# Mutating an antibody Fv against a HicA family toxin

The target is a HicA family toxin from a type II toxin-antitoxin system of Nitrobacteraceae. The binding site combines strand residues, nearby loops and a helix face.

Target sequence: MGAISKAMRRNESYQKLSAYLSEQGYPFEPVHGSKHPYLLVDLKQGSKVKFFFPASASDHRSADNCVAQIKRLIRERLGGQFHHDAP

Starting Fv: VH: EVQLVESGGGLVQPGGSLRLSCVASGLTLSNYGMSWVRQAPGKGLEWVSAISVGYDFTYYSDSVKGRFTISRDSSMNTLYLQMDSLRVEDTAVYFCARGPKIEPDVVNMPSDYFDYWGQGTLVTVSS VL: QSVVTQPPSVSAAPGQKVTISCSGGSFDSDADYVSWYQQLPGTAPKLLIYDNNKRPSGIPDRFSGSKSGTSATLDITGLQTGDEADYYCGTFDSDHFRWVFGGGTKLTVL

Predicted starting complex, target first:
Amino acid sequence: MGAISKAMRRNESYQKLSAYLSEQGYPFEPVHGSKHPYLLVDLKQGSKVKFFFPASASDHRSADNCVAQIKRLIRERLGGQFHHDAP
Amino acid sequence: EVQLVESGGGLVQPGGSLRLSCVASGLTLSNYGMSWVRQAPGKGLEWVSAISVGYDFTYYSDSVKGRFTISRDSSMNTLYLQMDSLRVEDTAVYFCARGPKIEPDVVNMPSDYFDYWGQGTLVTVSS
Amino acid sequence: QSVVTQPPSVSAAPGQKVTISCSGGSFDSDADYVSWYQQLPGTAPKLLIYDNNKRPSGIPDRFSGSKSGTSATLDITGLQTGDEADYYCGTFDSDHFRWVFGGGTKLTVL
């Protein structure tokens, strides 16, 4: 992780996404130096996705939105188990 | 052949609401990132909103955030823009614009260009 | 600043060449791509150039684009009266995850 990794480590979206994915046990790697930065996320059951996110760390509301998005993506991609209080 | 046809524009008073539609033919709209772009009379292009492929994540310019809602209905092959709390400054021709086709395993990929545009629909907000 | 700047107008005679510039902070990365749009009076925009310098099918090679650092250009050679239009550059601002257009350039063919 070179100079781009320093900028990535300060990116609030990356910080919150990586914390959430690590906590939930989904392997991931940041991909930078491409056209747009993304996380390559290894979902359970052999599914992988490229998840694109803002390149700047300027807005923590954007970072919270990214986490909400990845939560929804995981829920929907893996069969969408929605645990409501009723069956 | 590809068509994008906007409708639903018209004259409305400030504080009013309108819903714009963009009906697609010759393409499966859900395979593309889609945007609304507006142009006030005599002014330049202004991006308004976008919707992503697969999960319909939505994005808004600061000028419309909280007032406008983009959505799509895949069964109707139609993109919508619900516009609430309209202001005089929202007066413009509204275009729907298509980004590149997106692979199923790619989420939130930005559209780097818009390769097809509808004809636009005029929204006029005045007292 | 995320402002994308174009000259407000340019003009040249039929058969001549014109260059339209586009610059702004959104282009300060080699990863940011510029596209160009032609808007004839009373019509929708039409894509002329994508990915800095690529032409869609049907766009003649007298339209060409380039990008260097924070600046991009559209060159139009062999000007025709039908080229009178507004020209917009645009880019995706990957820092703020939003689209940005330049202010537009009116081309007059004298």

Binder residues are marked HC (heavy chain) or LC (light chain), and unmarked residues belong to the target. Numbering is sequential along each chain. Structures and outcomes alike are computed, and nothing is measured in a lab. Each candidate is compared with the parent sequence, the best design so far.

## Valine in place of HC Asp112

HC Asp112, in CDR-H3, forms a salt bridge with Lys35 and a hydrogen bond with His36. Is it true that this candidate is predicted to bind less well than the parent sequence?

It is true, and the mutation is dropped. No reliable complex emerges, but valine can supply neither interaction, which probably explains the loss.

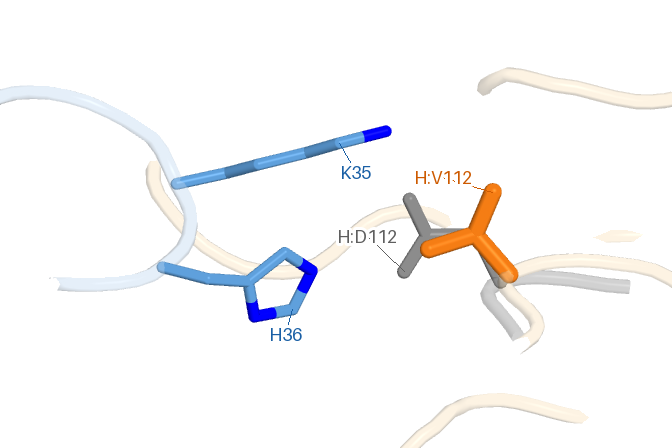
Valine in place of HC Asp112 near Lys35 and His36, with the old side chain gray, the new one orange and target residues blue. Throughout, dashed lines are the polar contacts of just the one model drawn; a bond that most other predictions lack is treated as absent in the text.

## Serine in place of HC Asn108, glycine in place of HC Asp112

HC Asn108, also in CDR-H3, rests on Phe52 and hydrogen-bonds to its backbone and to Gln69. HC Asp112 holds Lys35 and His36. Would you expect a gain or a loss in binding?

The prediction is a loss, with the binding geometry uncertain. Both mutations shorten or remove polar side chains, so either could be responsible.

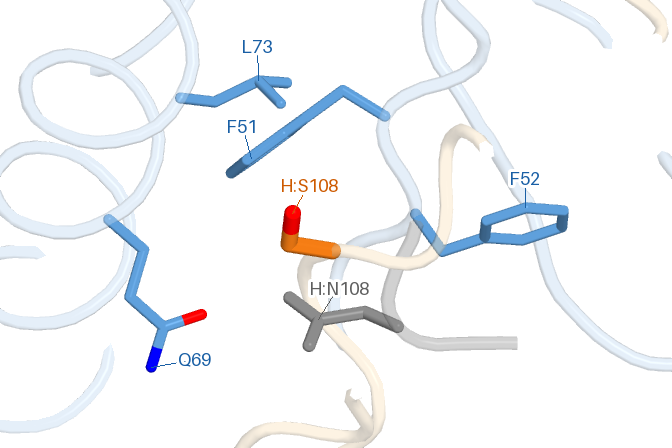
Serine in place of HC Asn108, with Phe51, Phe52, Gln69 and Leu73.

## Tyrosine in place of HC Val106, glutamate in place of HC Pro110

Both CDR-H3 residues lie against Phe52, and HC Pro110 also meets His36. How is this candidate expected to bind compared with the parent sequence?

It is predicted to bind far more weakly, with no dependable placement. Tyrosine may crowd the strand, or glutamate may put charge against an aromatic surface.

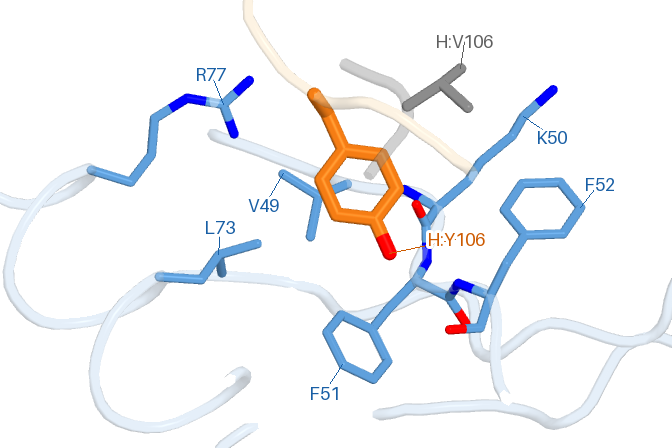
Tyrosine in place of HC Val106, overlaid on the parent's complex near Lys50, Phe51 and Phe52.

## Arginine in place of HC Gly54, asparagine in place of HC Asp105

HC Gly54, in CDR-H2, has no lasting target contact. HC Asp105, in CDR-H3, pairs backbone to backbone with Lys50. Is this candidate predicted to bind more tightly?

Yes, and it becomes the parent sequence. HC Arg54 stays clear of the target, while HC Asn105 keeps the backbone bond and now leans on Lys50. HC Glu103 gains a salt bridge to that lysine, and HC Asn108 reaches Phe51. HC Val107 loses its backbone bond to Phe52, and HC Pro110 loses its contacts. Removing a neighboring negative charge may help HC Glu103 engage Lys50, though neither mutation is tested alone.

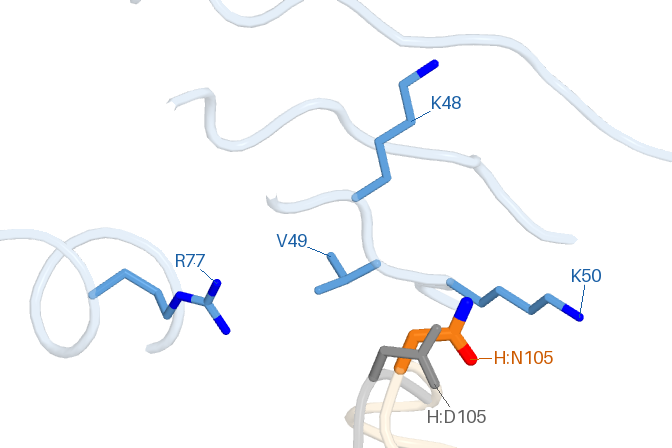
Asparagine in place of HC Asp105, with Lys48, Val49, Lys50 and Arg77.

## Glutamate in place of HC Pro104, aspartate in place of HC Asn108

HC Pro104 now makes no regular contact, whereas HC Asn108 touches Phe51, Phe52 and Gln69. What binding outcome is expected?

Binding is likely to be greatly impaired, and the complex cannot be modelled with confidence. Losing proline could loosen CDR-H3, and aspartate cannot donate asparagine's side-chain hydrogen bonds.

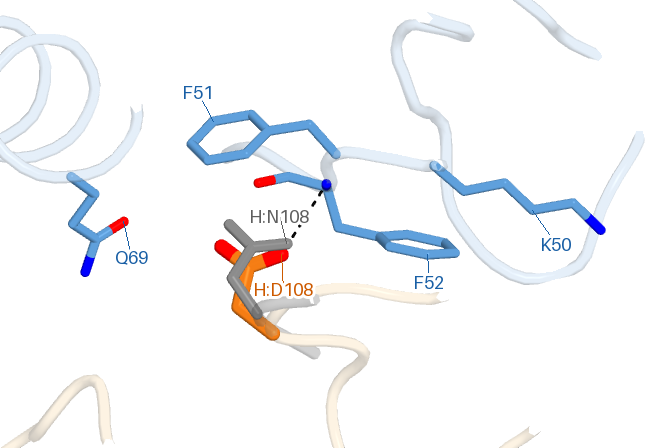
Aspartate in place of HC Asn108, with Lys50, Phe51, Phe52 and Gln69.

## Tyrosine in place of LC Asp32, alanine in place of LC Ser94

LC Asp32, in CDR-L1, only grazes Lys35 and His36. LC Ser94, in CDR-L3, pairs with the Ala55 backbone. True or false: is predicted binding now weaker than for the parent sequence?

False: predicted binding improves, and both mutations carry forward. LC Ala94 keeps the backbone bond, which needs no hydroxyl, and LC Asp95 gains a hydrogen bond to Ser56. However, LC Tyr32 makes no stable contact, and HC Lys65 and LC Arg98 approach the similarly charged Arg61. The contacts only partly explain the gain.

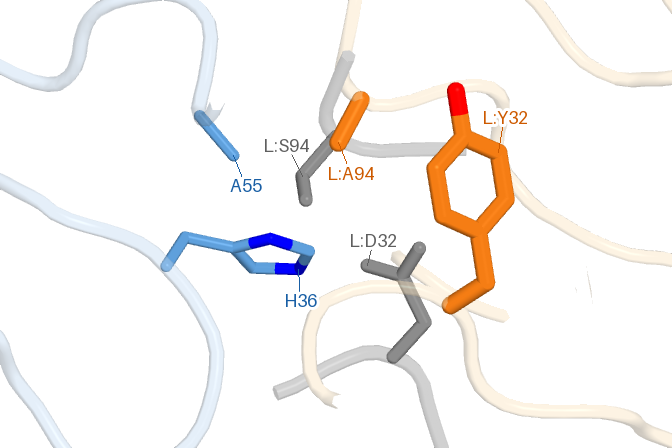
Alanine in place of LC Ser94 and tyrosine in place of LC Asp32, with His36 and Ala55.

## Aspartate in place of HC Asn108

HC Asn108 sits against Phe51 and Phe52, bonding to the Phe52 backbone and Gln69. Would you call this single mutation a predicted gain or loss?

It appears to be a large loss, with no trustworthy arrangement of the complex. Aspartate is nearly the same shape, so the likely cause is a missing hydrogen-bond donor or a charge beside aromatic rings.

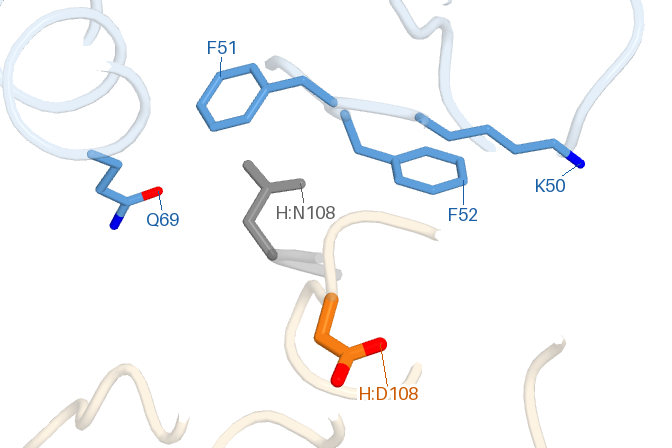
Aspartate in place of HC Asn108, beside Lys50, Phe51, Phe52 and Gln69.

## Phenylalanine in place of HC Asn108

This mutation puts a ring where the amide meets Phe51, Phe52 and Gln69. How does modelled binding compare with the parent sequence?

It is much weaker in the model. HC Phe108 merely brushes Lys50 and Phe52 and loses the hydrogen bonds. New contacts from HC Phe57 and HC Pro110 apparently cannot compensate.

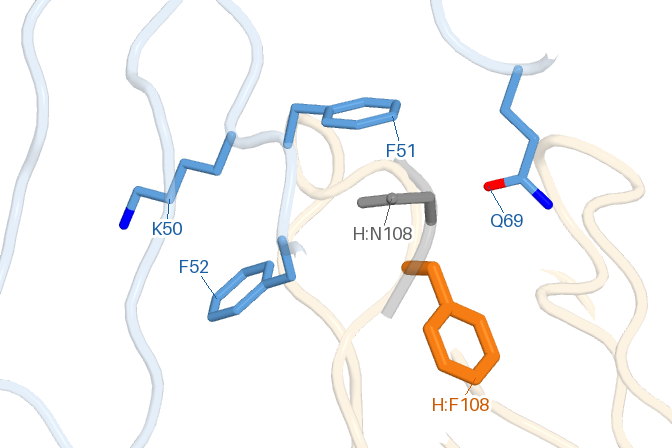
Phenylalanine in place of HC Asn108, with Lys50, Phe51, Phe52 and Gln69.

## Aspartate in place of HC Asn108, phenylalanine in place of HC Pro110

HC Asn108 links the target's strand to Gln69, while HC Pro110 has no persistent contact. Should we expect tighter binding?

No, predicted binding is far weaker, and the Fv's position is uncertain. The aspartate causes a large loss alone, and phenylalanine does not rescue it.

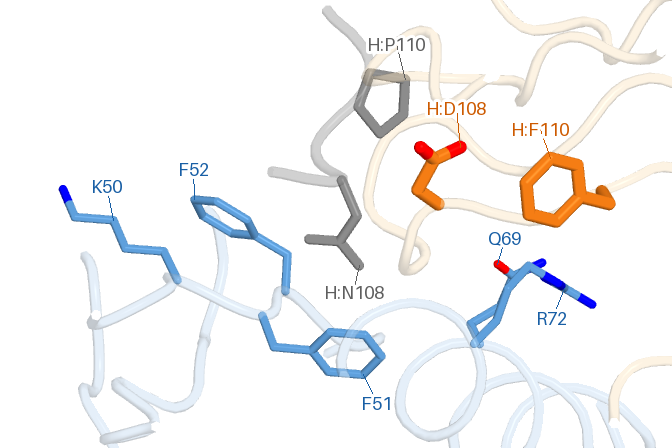
Aspartate in place of HC Asn108 and phenylalanine in place of HC Pro110, with Lys50, Phe51, Phe52, Gln69 and Arg72.

## Tyrosine in place of HC Asn108

A ring with a hydroxyl replaces the amide that bonds to Phe52 and Gln69. What is the expected effect on binding?

It is likely to be severely impaired. HC Tyr108 touches Phe51, Phe52 and Gln69 but forms neither hydrogen bond. Touching the same neighbors seems insufficient without a compact polar fit.

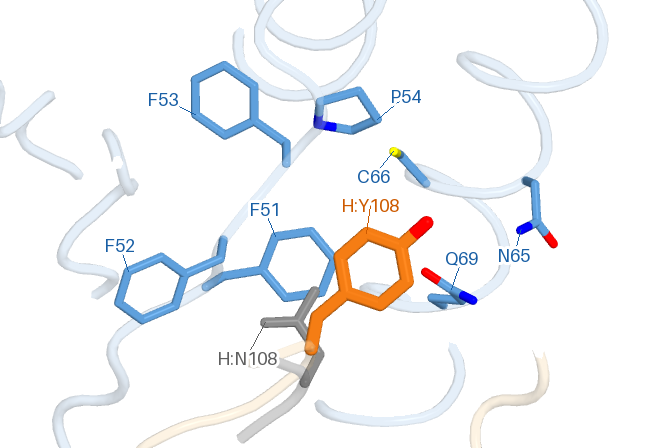
Tyrosine in place of HC Asn108, with Phe51, Phe52, Asn65 and Gln69.

## Isoleucine in place of HC Gly33, phenylalanine in place of HC Pro110

Neither HC Gly33, in CDR-H1, nor HC Pro110 consistently touches the target. Is it true that predicted binding falls below that of the parent sequence?

No, it is about the same, and the parent stays. Neither new side chain engages the target, which may explain the tolerance. HC Asp56 gains a salt bridge to Arg72, while HC Asn105 stops leaning on Lys50.

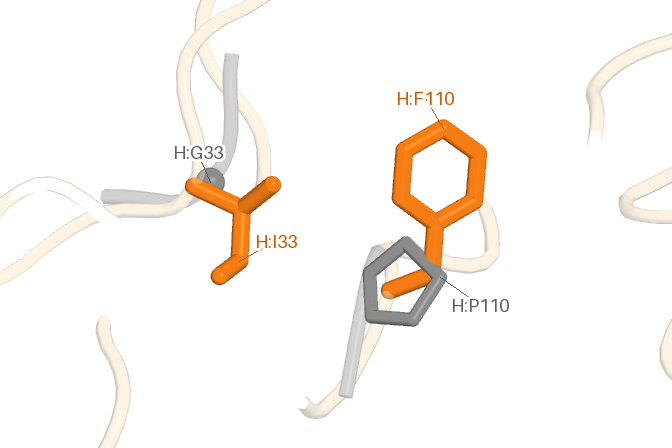
Isoleucine in place of HC Gly33 and phenylalanine in place of HC Pro110, with no target residue close enough to draw.

## Asparagine in place of HC Phe57

HC Phe57, in CDR-H2, lies across Gln69 and Arg72 on the helix. Is this a gain or a loss for predicted binding?

It looks like a loss. HC Asn57 reaches only Gln69, and CDR-H3 trades contacts with Val49, Lys50 and Phe51 for others with His36 and Phe52. The broad ring probably covers these long helix side chains better than a small amide.

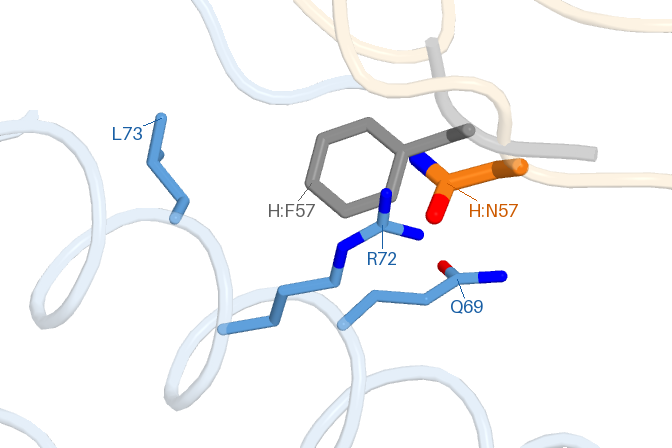
Asparagine in place of HC Phe57, with Gln69, Arg72 and Leu73.

## Phenylalanine in place of HC Asn108, serine in place of LC Ala31

HC Asn108 bonds to Phe52 and Gln69. LC Ala31, in CDR-L1, skims Lys35, His36 and Ala55. How should this candidate bind relative to the parent sequence?

It is predicted to bind much more weakly, without a credible docking position. The phenylalanine is similarly damaging alone, so little can be learned about serine.

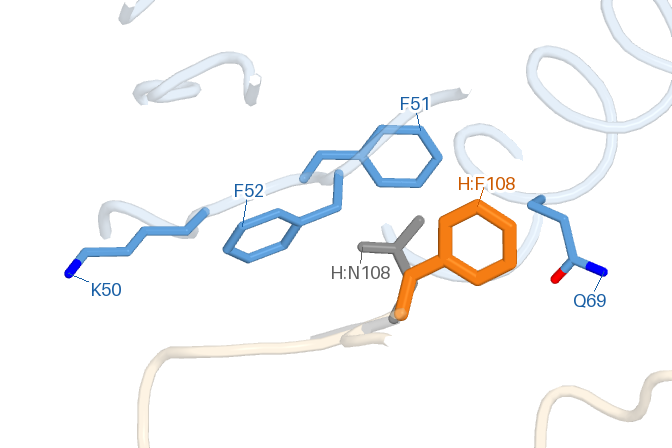
Phenylalanine in place of HC Asn108, near Lys50, Phe51, Phe52 and Gln69.

## Leucine in place of HC Asp56, isoleucine in place of LC Phe97

HC Asp56, in CDR-H2, bonds to Arg72 through its backbone. LC Phe97, in CDR-L3, covers Phe52, Phe53 and Pro54. Does the model favor this candidate for binding?

No, predicted binding weakens. HC Leu56 keeps its bond, but LC Ile97 loses hold of the hydrophobic patch. Backbone bonds from LC Ala94 to Ala55 and HC Tyr55 to Arg72 also disappear. The missing ring is the likelier cause, though it is not isolated.

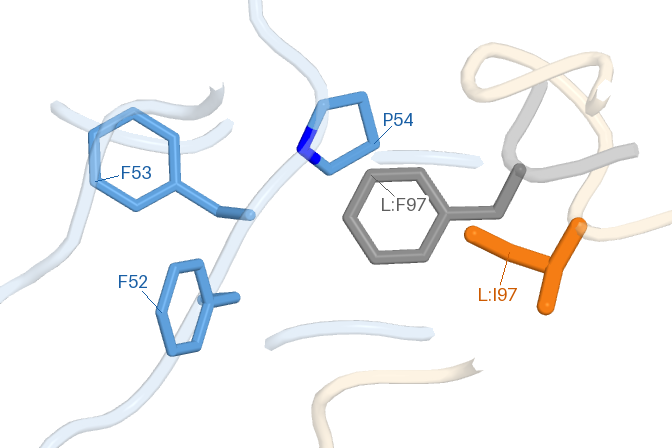
Isoleucine in place of LC Phe97, with Phe52, Phe53 and Pro54.

## Tryptophan in place of HC Asp56

A large ring system replaces the aspartate whose backbone bonds to Arg72. What binding outcome do you expect?

Binding is likely comparable, so the parent sequence stays. HC Trp56 keeps that bond and both touches and hydrogen-bonds to His84, while HC Tyr55 loses its backbone bond to Arg72. These changes may cancel, and backbone bonding here seems to tolerate varied side chains.

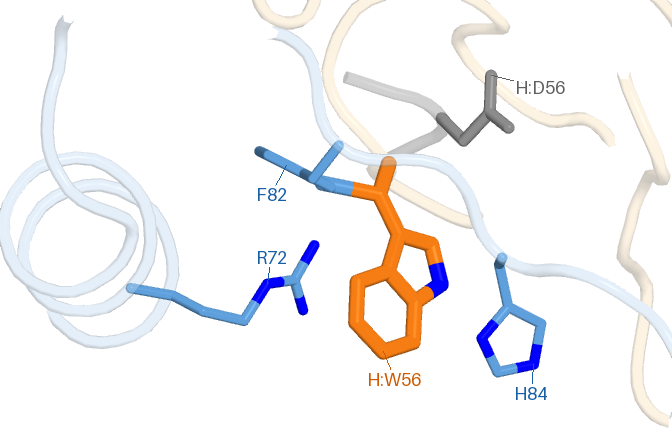
Tryptophan in place of HC Asp56, with Arg72, Phe82 and His84.

## Glycine in place of both HC Asn108 and HC Asp112

HC Asn108 engages Phe51, Phe52 and Gln69, and HC Asp112 engages Lys35 and His36. True or false: does predicted binding drop?

True, and sharply, leaving no well-defined complex. Two glycines remove both polar anchors and may make CDR-H3 too flexible.

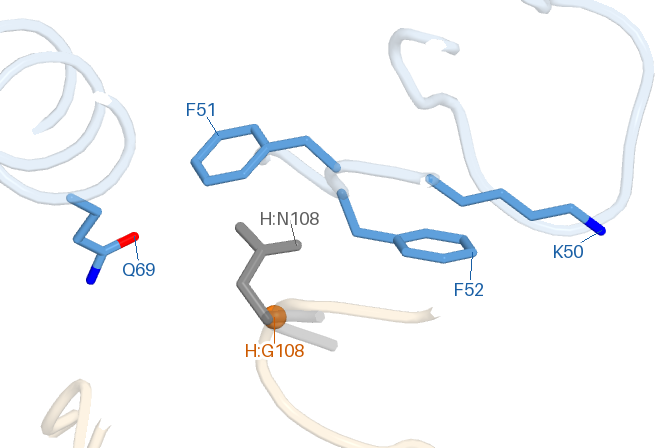
Glycine in place of HC Asn108, with Lys50, Phe51, Phe52 and Gln69.

## Valine in place of HC Asn108, glutamine in place of LC Asp95

HC Asn108 bonds to Phe52 and Gln69, while LC Asp95, in CDR-L3, bonds to Ser56 and Ser62. Would you predict a gain or a loss in binding?

A large loss is predicted. HC Val108 touches only Phe51, LC Gln95 only Ala55, and HC Tyr59 loses its bond to Gln69. Both mutated positions give up hydrogen bonds, so both may contribute.

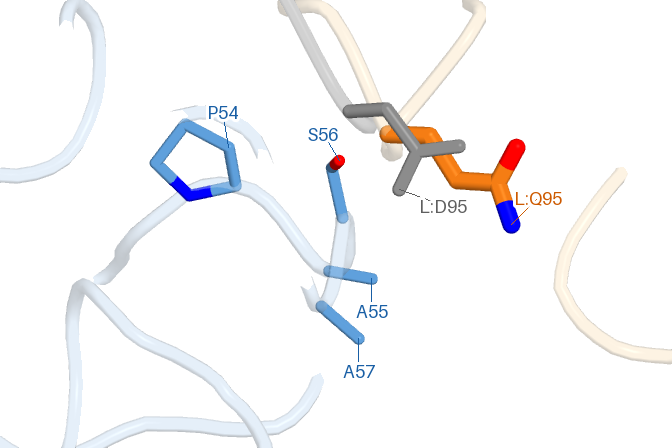
Glutamine in place of LC Asp95, with Pro54, Ala55, Ser56 and Ala57.

## Alanine in place of HC Val106

HC Val106 rests against Lys50 and Phe52. How is this candidate expected to bind compared with the parent sequence?

It is predicted to bind more tightly, and the mutation is kept. HC Ala106 makes only faint contact, but HC Pro110 returns to His36 and Phe52, and HC Tyr59 settles against Gln69. HC Asn108 loses its bond to Gln69, and HC Met109 leaves His36. A smaller side chain may let the loop seat better.

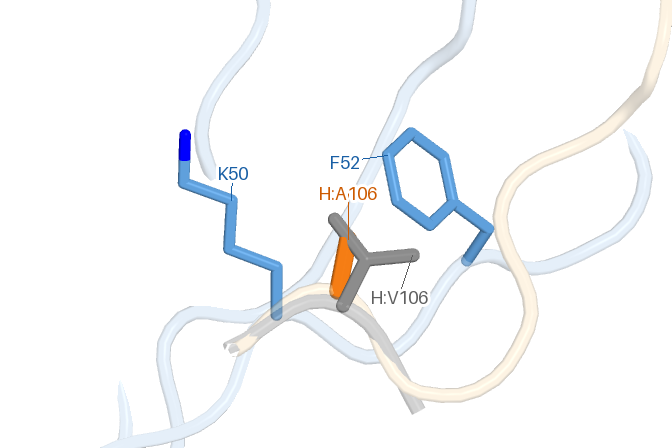
Alanine in place of HC Val106, with Lys50 and Phe52.

## What the predictions favor

This last candidate is the best overall, carrying HC Arg54, HC Asn105, HC Ala106, LC Tyr32 and LC Ala94. It is predicted to bind far better than the starting Fv, with moderate confidence in the modelled interface.

Final Fv: VH: EVQLVESGGGLVQPGGSLRLSCVASGLTLSNYGMSWVRQAPGKGLEWVSAISVRYDFTYYSDSVKGRFTISRDSSMNTLYLQMDSLRVEDTAVYFCARGPKIEPNAVNMPSDYFDYWGQGTLVTVSS VL: QSVVTQPPSVSAAPGQKVTISCSGGSFDSDAYYVSWYQQLPGTAPKLLIYDNNKRPSGIPDRFSGSKSGTSATLDITGLQTGDEADYYCGTFDADHFRWVFGGGTKLTVL

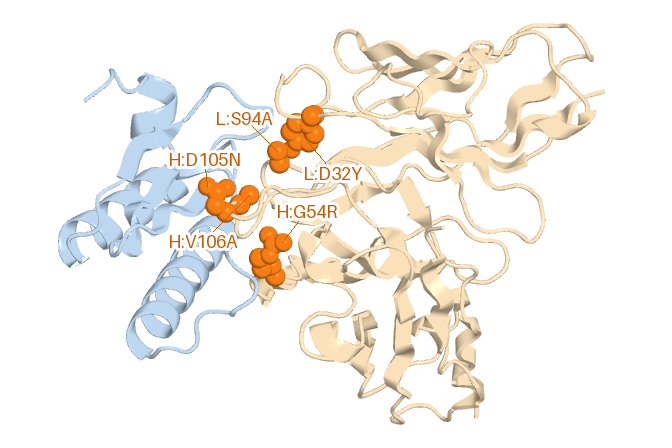
The final complex, with the target pale blue, the binder pale orange and mutated side chains as orange spheres.

The predictions favor CDR-H3 running along the strand from Val49 to Phe52, with HC Asn105 and HC Val107 pairing with the Lys50 backbone and a small side chain at HC 106. HC Asn108 appears especially important, probably as a compact, neutral partner for the Phe52 backbone. Every candidate replacing it fares worse.

Around this core, the models favor acidic partners for the target's lysines: HC Asp112 and LC Asp51 for Lys35, and HC Glu103 for Lys50. They favor aromatic rings at HC 57, against the helix, and probably at LC 97, against Phe52 to Pro54. LC Asp95 supplies hydrogen bonds to Ser56, while HC 33, HC 56 and HC 110 tolerate bulk without a clear gain.

The predictions argue against acidic or bulky residues at HC 108, losing the carboxylate at HC 112, and shrinking either aromatic contact.